The target was a plasmid stabilization protein from Alphaproteobacteria, possibly a single domain of it.

Target sequence: MKTVEIKQRAMDDLREISDYIARDDPSQAESYIAELLKRIAWVGDNPLLYRVRLRWKYDLRIAHHGRYQIVYRADDVSVVILRVAHSSRDLNALLEEIE

Starting nanobody (VHH) binder, numbered sequentially along the chain: QVQLVESGGGLVQAGGSLRLSCAASGRTSSIYYIGWFRQAQGKEREFVATIAAKTNIVYYTNSVKGRFTISRDDATNTVYLQMNSLKPEDTAIYYCAAVLNILVLGDPPARLVDYWGQGTQVTVSS

The two are predicted to dock like this:
Amino acid sequence: MKTVEIKQRAMDDLREISDYIARDDPSQAESYIAELLKRIAWVGDNPLLYRVRLRWKYDLRIAHHGRYQIVYRADDVSVVILRVAHSSRDLNALLEEIE
Amino acid sequence: QVQLVESGGGLVQAGGSLRLSCAASGRTSSIYYIGWFRQAQGKEREFVATIAAKTNIVYYTNSVKGRFTISRDDATNTVYLQMNSLKPEDTAIYYCAAVLNILVLGDPPARLVDYWGQGTQVTVSS
Repeated sequence: MKTVEIKQRAMDDLREISDYIARDDPSQAESYIAELLKRIAWVGDNPLLYRVRLRWKYDLRIAHHGRYQIVYRADDVSVVILRVAHSSRDLNALLEEIE
Repeated sequence: QVQLVESGGGLVQAGGSLRLSCAASGRTSSIYYIGWFRQAQGKEREFVATIAAKTNIVYYTNSVKGRFTISRDDATNTVYLQMNSLKPEDTAIYYCAAVLNILVLGDPPARLVDYWGQGTQVTVSS
């Protein structure tokens, strides 16, 4: 079982998502964040199920949950969550901010 | 009600290692995040590392990345912080912390922590 580290930028992404939903429905923000975190944990159990989408500085993979993309990388010992963003967002712009 | 009891602090030379333990008891099923904060003399208590209570998700502050590892033993309700390559700036009182609100996420400000341990002193000499 691999550990799953959520990087600071992805934590900021999760806060933005939480804040956006909570404007209209705070209880839905709680349940949706719980769903996203559950999906992130599941990526830790199945890191290679999603194919490599982009070869930036390293191989990046994208898992999906509803309309959100979870951008991550994996190696033999860990999974690292780099971004969590709405699927309408430009992937190249998201990757530029990972630098 | 949750109780957190730390152990494992001490004096160590720079470059050395220590392992902190935090035993959790009471209503532990309500915990979403558990981990460690630290407070150096004259400074505010700062986030170090947390682990989700039920999953393999971990969070670290940047200054300890690659040197500290957080882990959990579910059989004993104990969270560990393995601290390697210790530096004098790691000198602080280390507090176990538990968070019951998922929306706070894994790196909350200290005022949003729900339960604290008593603290254990870590001193790194040069």

All structures and outcomes reported here were computed by prediction, not measured in an assay.

In round 1, p.Val58Arg in the binder was expected to lower affinity sharply relative to the reference, which was the starting design. Val58, in CDR2, had formed backbone hydrogen bonds with target strand residues Val4 and Ile6 and rested against Glu5. The arginine variant could not be placed reliably on the target. Although arginine can pair with glutamate, a compact, β-branched valine probably supported this strand pairing better.

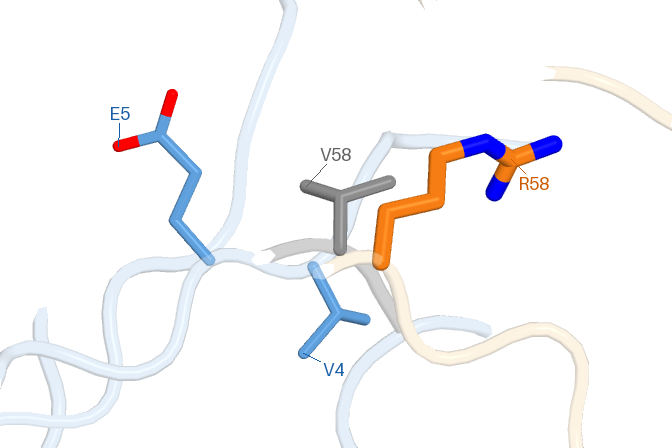
Binder p.Val58Arg beside target Val4 and Glu5, with the old side chain in gray, the new one in orange and target residues in blue. In every panel, a dashed line is a polar contact in that particular model; some don't hold up in repeat predictions, and the text doesn't count them.

In round 2, the predicted effect of p.Tyr33Asp on binding was strongly detrimental. Tyr33, in CDR1, had only grazed the target's helical Leu37, yet with aspartate the binding mode became uncertain. The ring may have supported neighboring binder loops, or a charge may have been poorly tolerated so near a hydrophobic surface.

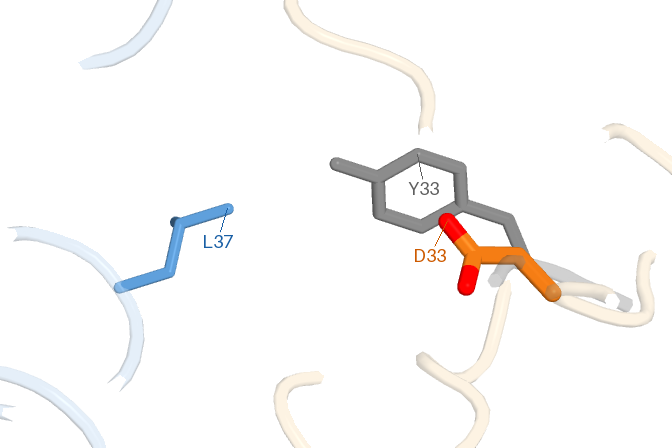
Binder p.Tyr33Asp near target Leu37, with the variant superposed on the reference pose.

In round 3, the complex bearing p.Leu105Glu was predicted to be much looser than the reference. Leu105, in CDR3, had lain against Met11, Leu14 and Arg15 on a target helix, and the variant had no dependable orientation. Any attraction between glutamate and Arg15 apparently failed to repay the loss of nonpolar packing.

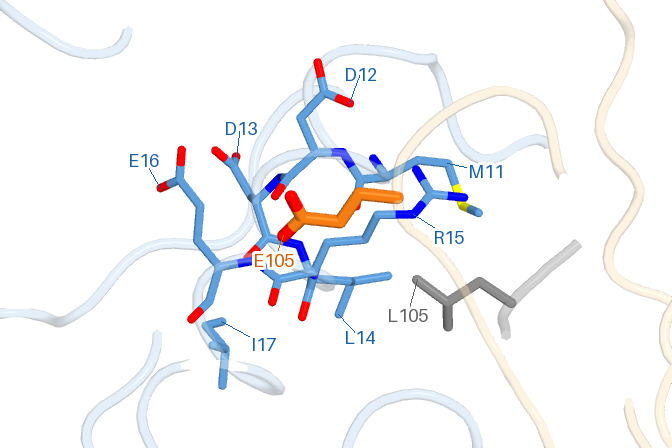
Binder p.Leu105Glu, superposed on the reference pose, near target Met11, Leu14 and Arg15.

In round 4, p.Tyr59Trp had essentially no predicted effect on binding. In CDR2, Tyr59 had contacted target Ile6 and Met11, whereas tryptophan retained only Met11. Binder Val58 and Tyr60 both lost contact with Glu5, and Val58 lost its backbone hydrogen bond to Ile6. Meanwhile, binder Lys65 gained a salt bridge with Glu5 and Leu103 reached Ala29. These changes may have offset one another, and tyrosine was retained.

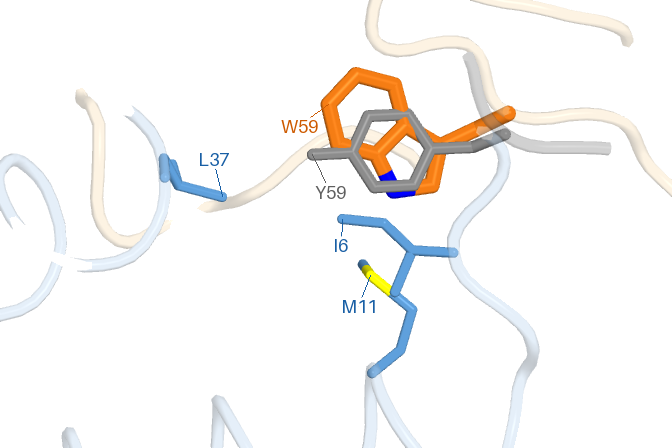
Binder p.Tyr59Trp with target Ile6, Met11 and Leu37.

In round 5, p.Ile57Met was classed as probably a much worse binder. Ile57, in CDR2, had occupied a hydrophobic patch between target strand residues Val4 and Ile6 and helical Leu37, Ile40 and Ala41. No trustworthy complex emerged with methionine. As both residues are nonpolar and similar in size, the site seemed to depend on the branched, less flexible shape of isoleucine.

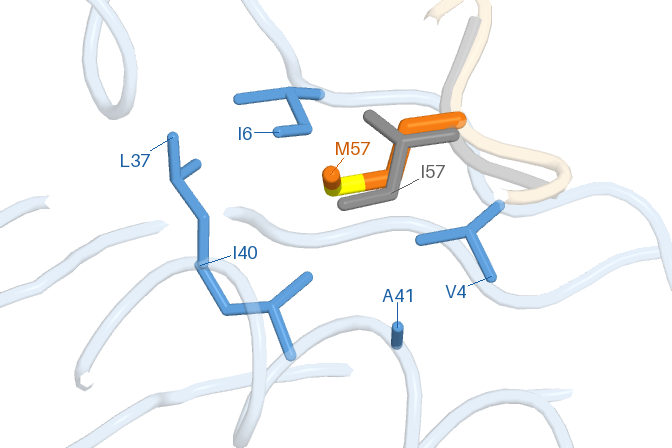
Binder p.Ile57Met among target Val4, Ile6, Leu37, Ile40 and Ala41.

In round 6, p.Leu105Arg appeared highly detrimental to predicted binding. The leucine that had covered target Met11, Leu14 and Arg15 was again replaced by a charged residue, and again the placement was unresolved. Repulsion from Arg15 may have contributed, but the similar result with glutamate pointed to loss of hydrophobic packing as the shared cause.

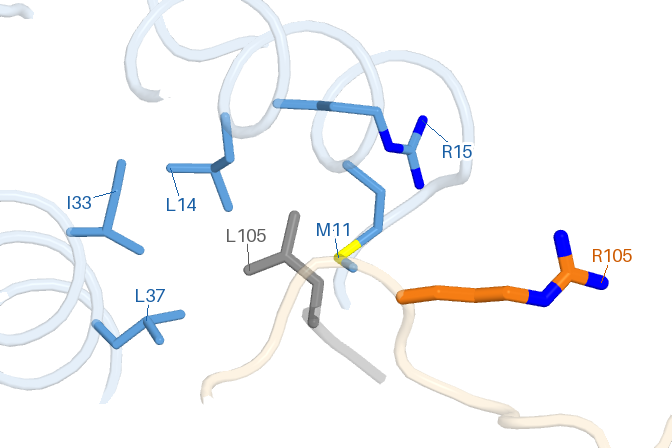
Binder p.Leu105Arg with target Met11, Leu14, Arg15, Ile33 and Leu37.

In round 7, p.Asn56Met in the binder was expected to leave affinity about the same. Asn56, in CDR2, had touched target Met1, hydrogen-bonded to the Lys2 backbone and paired backbone to backbone with Val4. Methionine preserved the Val4 pairing and lay against Met1 and Thr3, while the Lys2 bond was lost and binder Ile57 no longer touched Val4. Nonpolar contact at the target's N terminus seemed an adequate substitute for the polar one, but the mutation was not adopted.

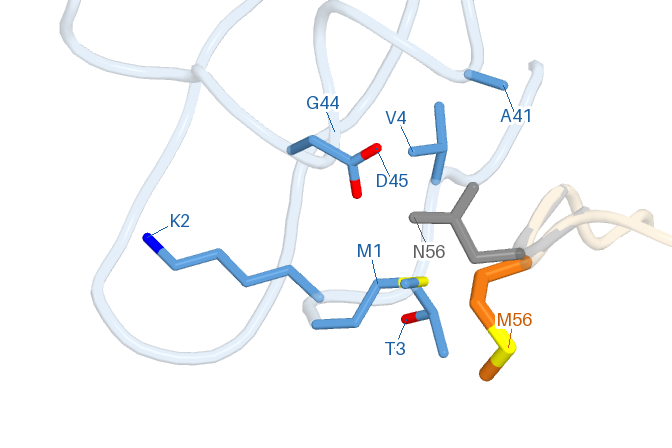
Binder p.Asn56Met beside target Met1, Lys2, Thr3 and Val4.

In round 8, the modelled effect of p.Asn56Tyr on binding was severely detrimental. Tyrosine made no persistent contact with the target, losing the interactions of asparagine with Met1, Lys2 and Val4. Since methionine had been tolerated, a bulky, rigid ring was a likelier cause than the loss of the amide.

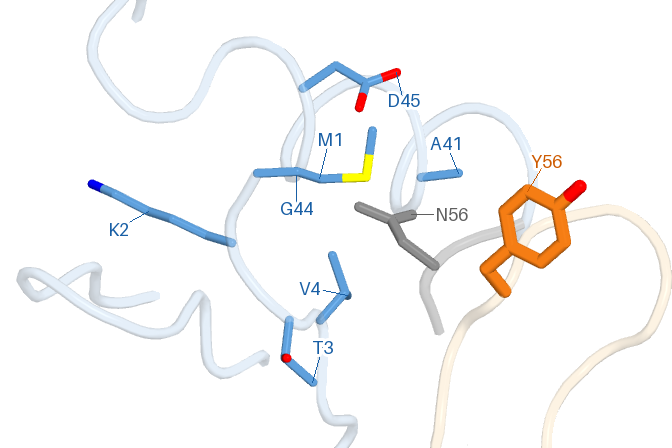
Binder p.Asn56Tyr with target Met1, Lys2, Thr3 and Val4.

In round 9, the complex bearing p.Val58Ala was predicted to be far looser than the reference. Alanine could in principle make the same backbone bonds to target Val4 and Ile6, yet the variant found no convincing fit. It offered less surface to Glu5 and has a lower strand propensity than valine, so the side chain probably helped to hold the backbone pairing.

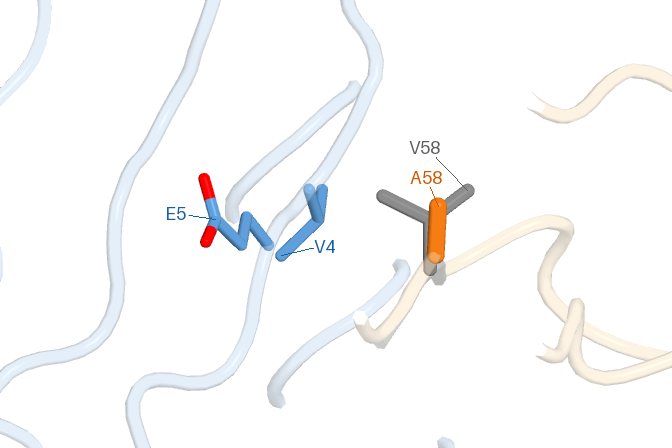
Binder p.Val58Ala near target Val4 and Glu5, with the variant superposed on the reference pose.

In round 10, p.Ala52Thr was favorable for predicted binding, and this variant became the reference. Neither residue at this CDR2 position made a sustained target contact. Elsewhere, binder Tyr59 gained packing against Gln8, Ile102 against Ile33, and Leu103 against Ala29. The Ile57 contact with Val4, the Tyr59 contact with Ile6 and the Asp107 hydrogen bond to Gln8 were lost. Threonine may have acted indirectly by adjusting how the loops sat, although the contacts did not establish this.

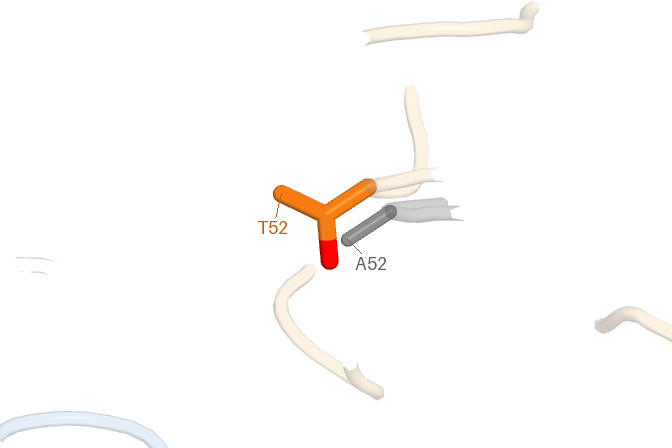
Binder p.Ala52Thr, with no target residue near enough to be drawn.

In round 11, p.Ile102Trp was classed as probably a worse binder than the Thr52 reference. Ile102, in CDR3, had fitted against Glu30, Ile33, Ala34 and Leu37 along a target helix, but tryptophan held none of these contacts. Binder Ile57 also lost Leu37 and Leu103 lost Ala29, while framework Lys65 was no longer close to the like-charged target Lys7. The indole was probably too large for this stretch of helix.

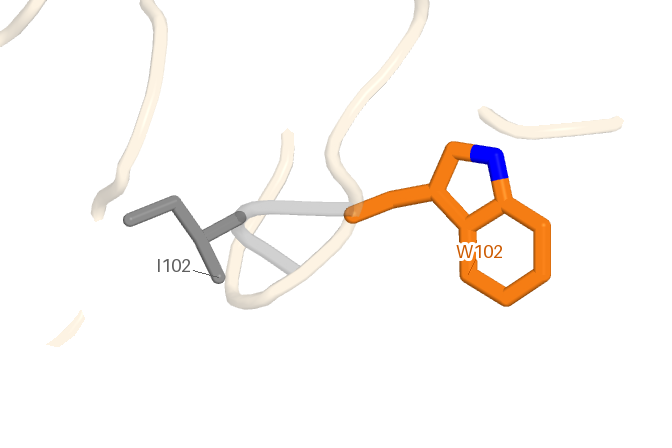
Binder p.Ile102Trp, with the earlier binder superposed on the new pose and no target residue near enough to be drawn.

In round 12, p.Gly106Asp appeared strongly detrimental to modelled binding. Gly106, in CDR3, had made only glancing contact with target Met11 and Arg15, and the aspartate variant could not be positioned with confidence. The loop may have needed the backbone freedom of glycine, or lacked room for a charged side chain beside Met11.

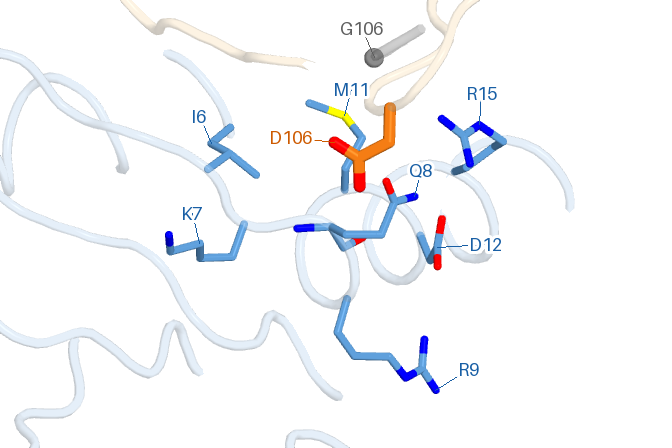
Binder p.Gly106Asp, superposed on the reference pose, near target Gln8, Met11, Asp12 and Arg15.

In round 13, p.Leu112Tyr in the binder was expected to raise affinity, and it was carried forward with Thr52 as the new reference. This CDR3 position had no lasting target contact as either leucine or tyrosine, so the contacts did not explain the gain. Better support of the loop within the nanobody was one possibility.

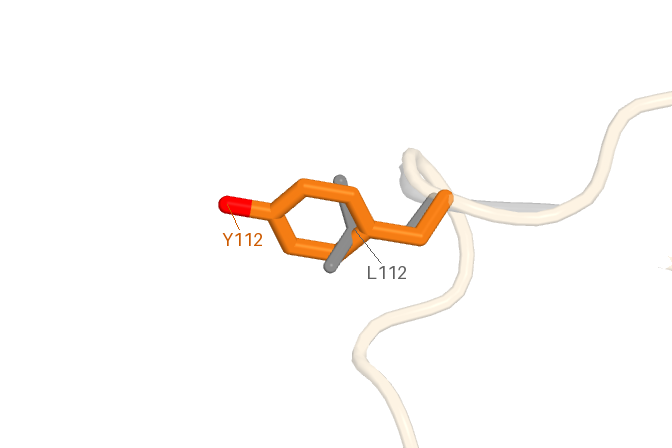
Binder p.Leu112Tyr, with no target residue within drawing range.

In round 14, the computed effect of p.Val58Tyr on binding was strongly detrimental. In the current reference, Val58 lay against target Thr3 and Glu5. Tyrosine kept Thr3 and both backbone bonds to Val4 and Ile6, but lost Glu5, and the salt bridge from binder Asp107 to target Arg15 also disappeared. Together with the arginine and alanine variants, this suggested that the site needed the size and shape of valine as well as strand pairing.

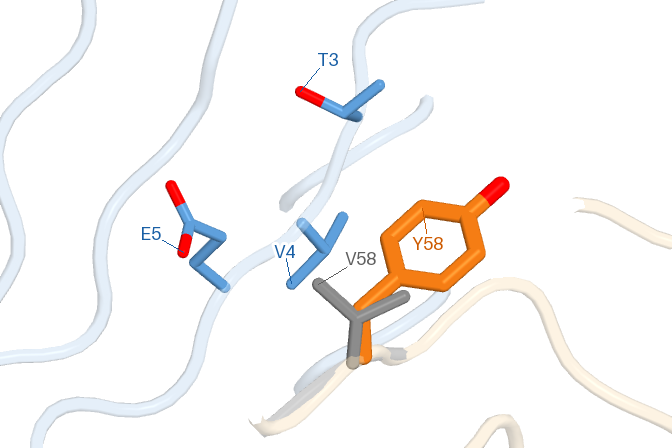
Binder p.Val58Tyr beside target Thr3, Val4 and Glu5.

In round 15, the complex bearing p.Asn56Leu was predicted to be about as tight as the reference, which was kept. Asn56 by then hydrogen-bonded to target Thr3. Leucine exchanged that bond for packing against Met1 and maintained the backbone pairing with Val4. As with methionine, a medium-sized nonaromatic residue seemed acceptable so long as that pairing survived.

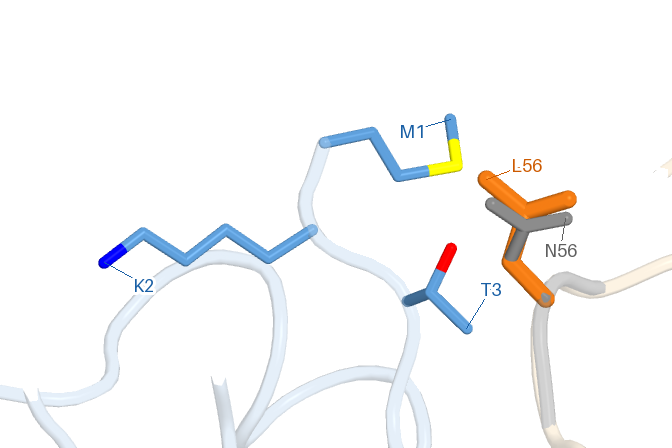
Binder p.Asn56Leu beside target Met1, Lys2 and Thr3.

In round 16, p.Tyr59Gln was highly unfavorable for predicted binding. Tyr59 had hydrogen-bonded to target Gln8 and packed against both Gln8 and Met11. Glutamine kept the hydrogen bond and the Met11 contact but not the packing on Gln8. Binder Tyr33 also lost Leu37, and Asp107 lost its salt bridge with Arg15. Given the earlier tolerance of tryptophan, a broad aromatic surface probably mattered more here than the hydrogen bond.

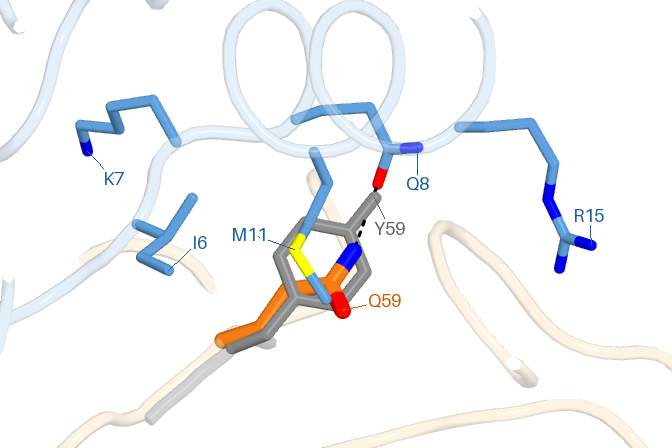
Binder p.Tyr59Gln with target Ile6, Lys7, Gln8, Met11 and Arg15.

The best design overall was p.Ala52Thr+p.Leu112Tyr. It was predicted to bind far better than the starting nanobody, with a confidently modelled interface.

Final sequence: QVQLVESGGGLVQAGGSLRLSCAASGRTSSIYYIGWFRQAQGKEREFVATITAKTNIVYYTNSVKGRFTISRDDATNTVYLQMNSLKPEDTAIYYCAAVLNILVLGDPPARYVDYWGQGTQVTVSS

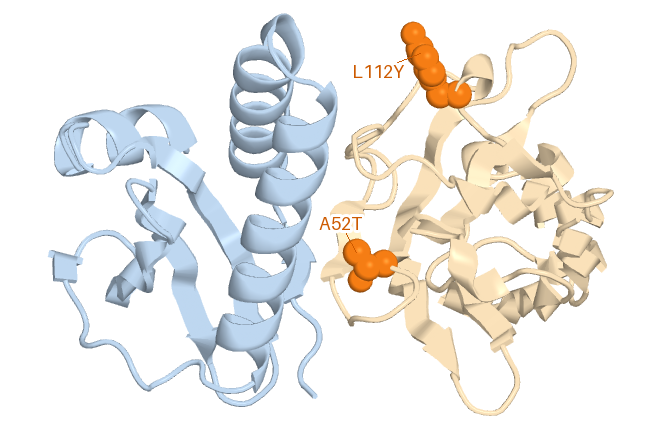
The final complex, with the target in pale blue, the binder in pale orange and the side chains that differ from the start as orange spheres.

Overall, the predictions favored a binder that paired CDR2 with the target's N-terminal strand and covered the neighboring helices with closely fitted nonpolar side chains. Binder positions 56 and 58 supplied the backbone bonds to target Val4 and Ile6. Position 58 favored valine over alanine, arginine or tyrosine, whereas position 56 accepted asparagine, methionine or leucine but not tyrosine. Branched Ile57 suited the patch formed by target Ile6, Leu37, Ile40 and Ala41, and position 59 favored an aromatic ring against Met11.

In CDR3, Ile102 and Leu103 covered the target helix from Ala29 to Leu37, and Leu105 covered Met11, Leu14, Arg15 and Ile33. Asp107 added a salt bridge to Arg15, although neither it nor Leu103 was varied. The predictions argued against methionine at binder position 57, glutamine at 59, tryptophan at 102, either charge at 105, and aspartate in place of the lightly contacting Tyr33 or Gly106. They favored keeping the contact residues and seeking gains at positions without steady target contact, as with Thr52 and Tyr112.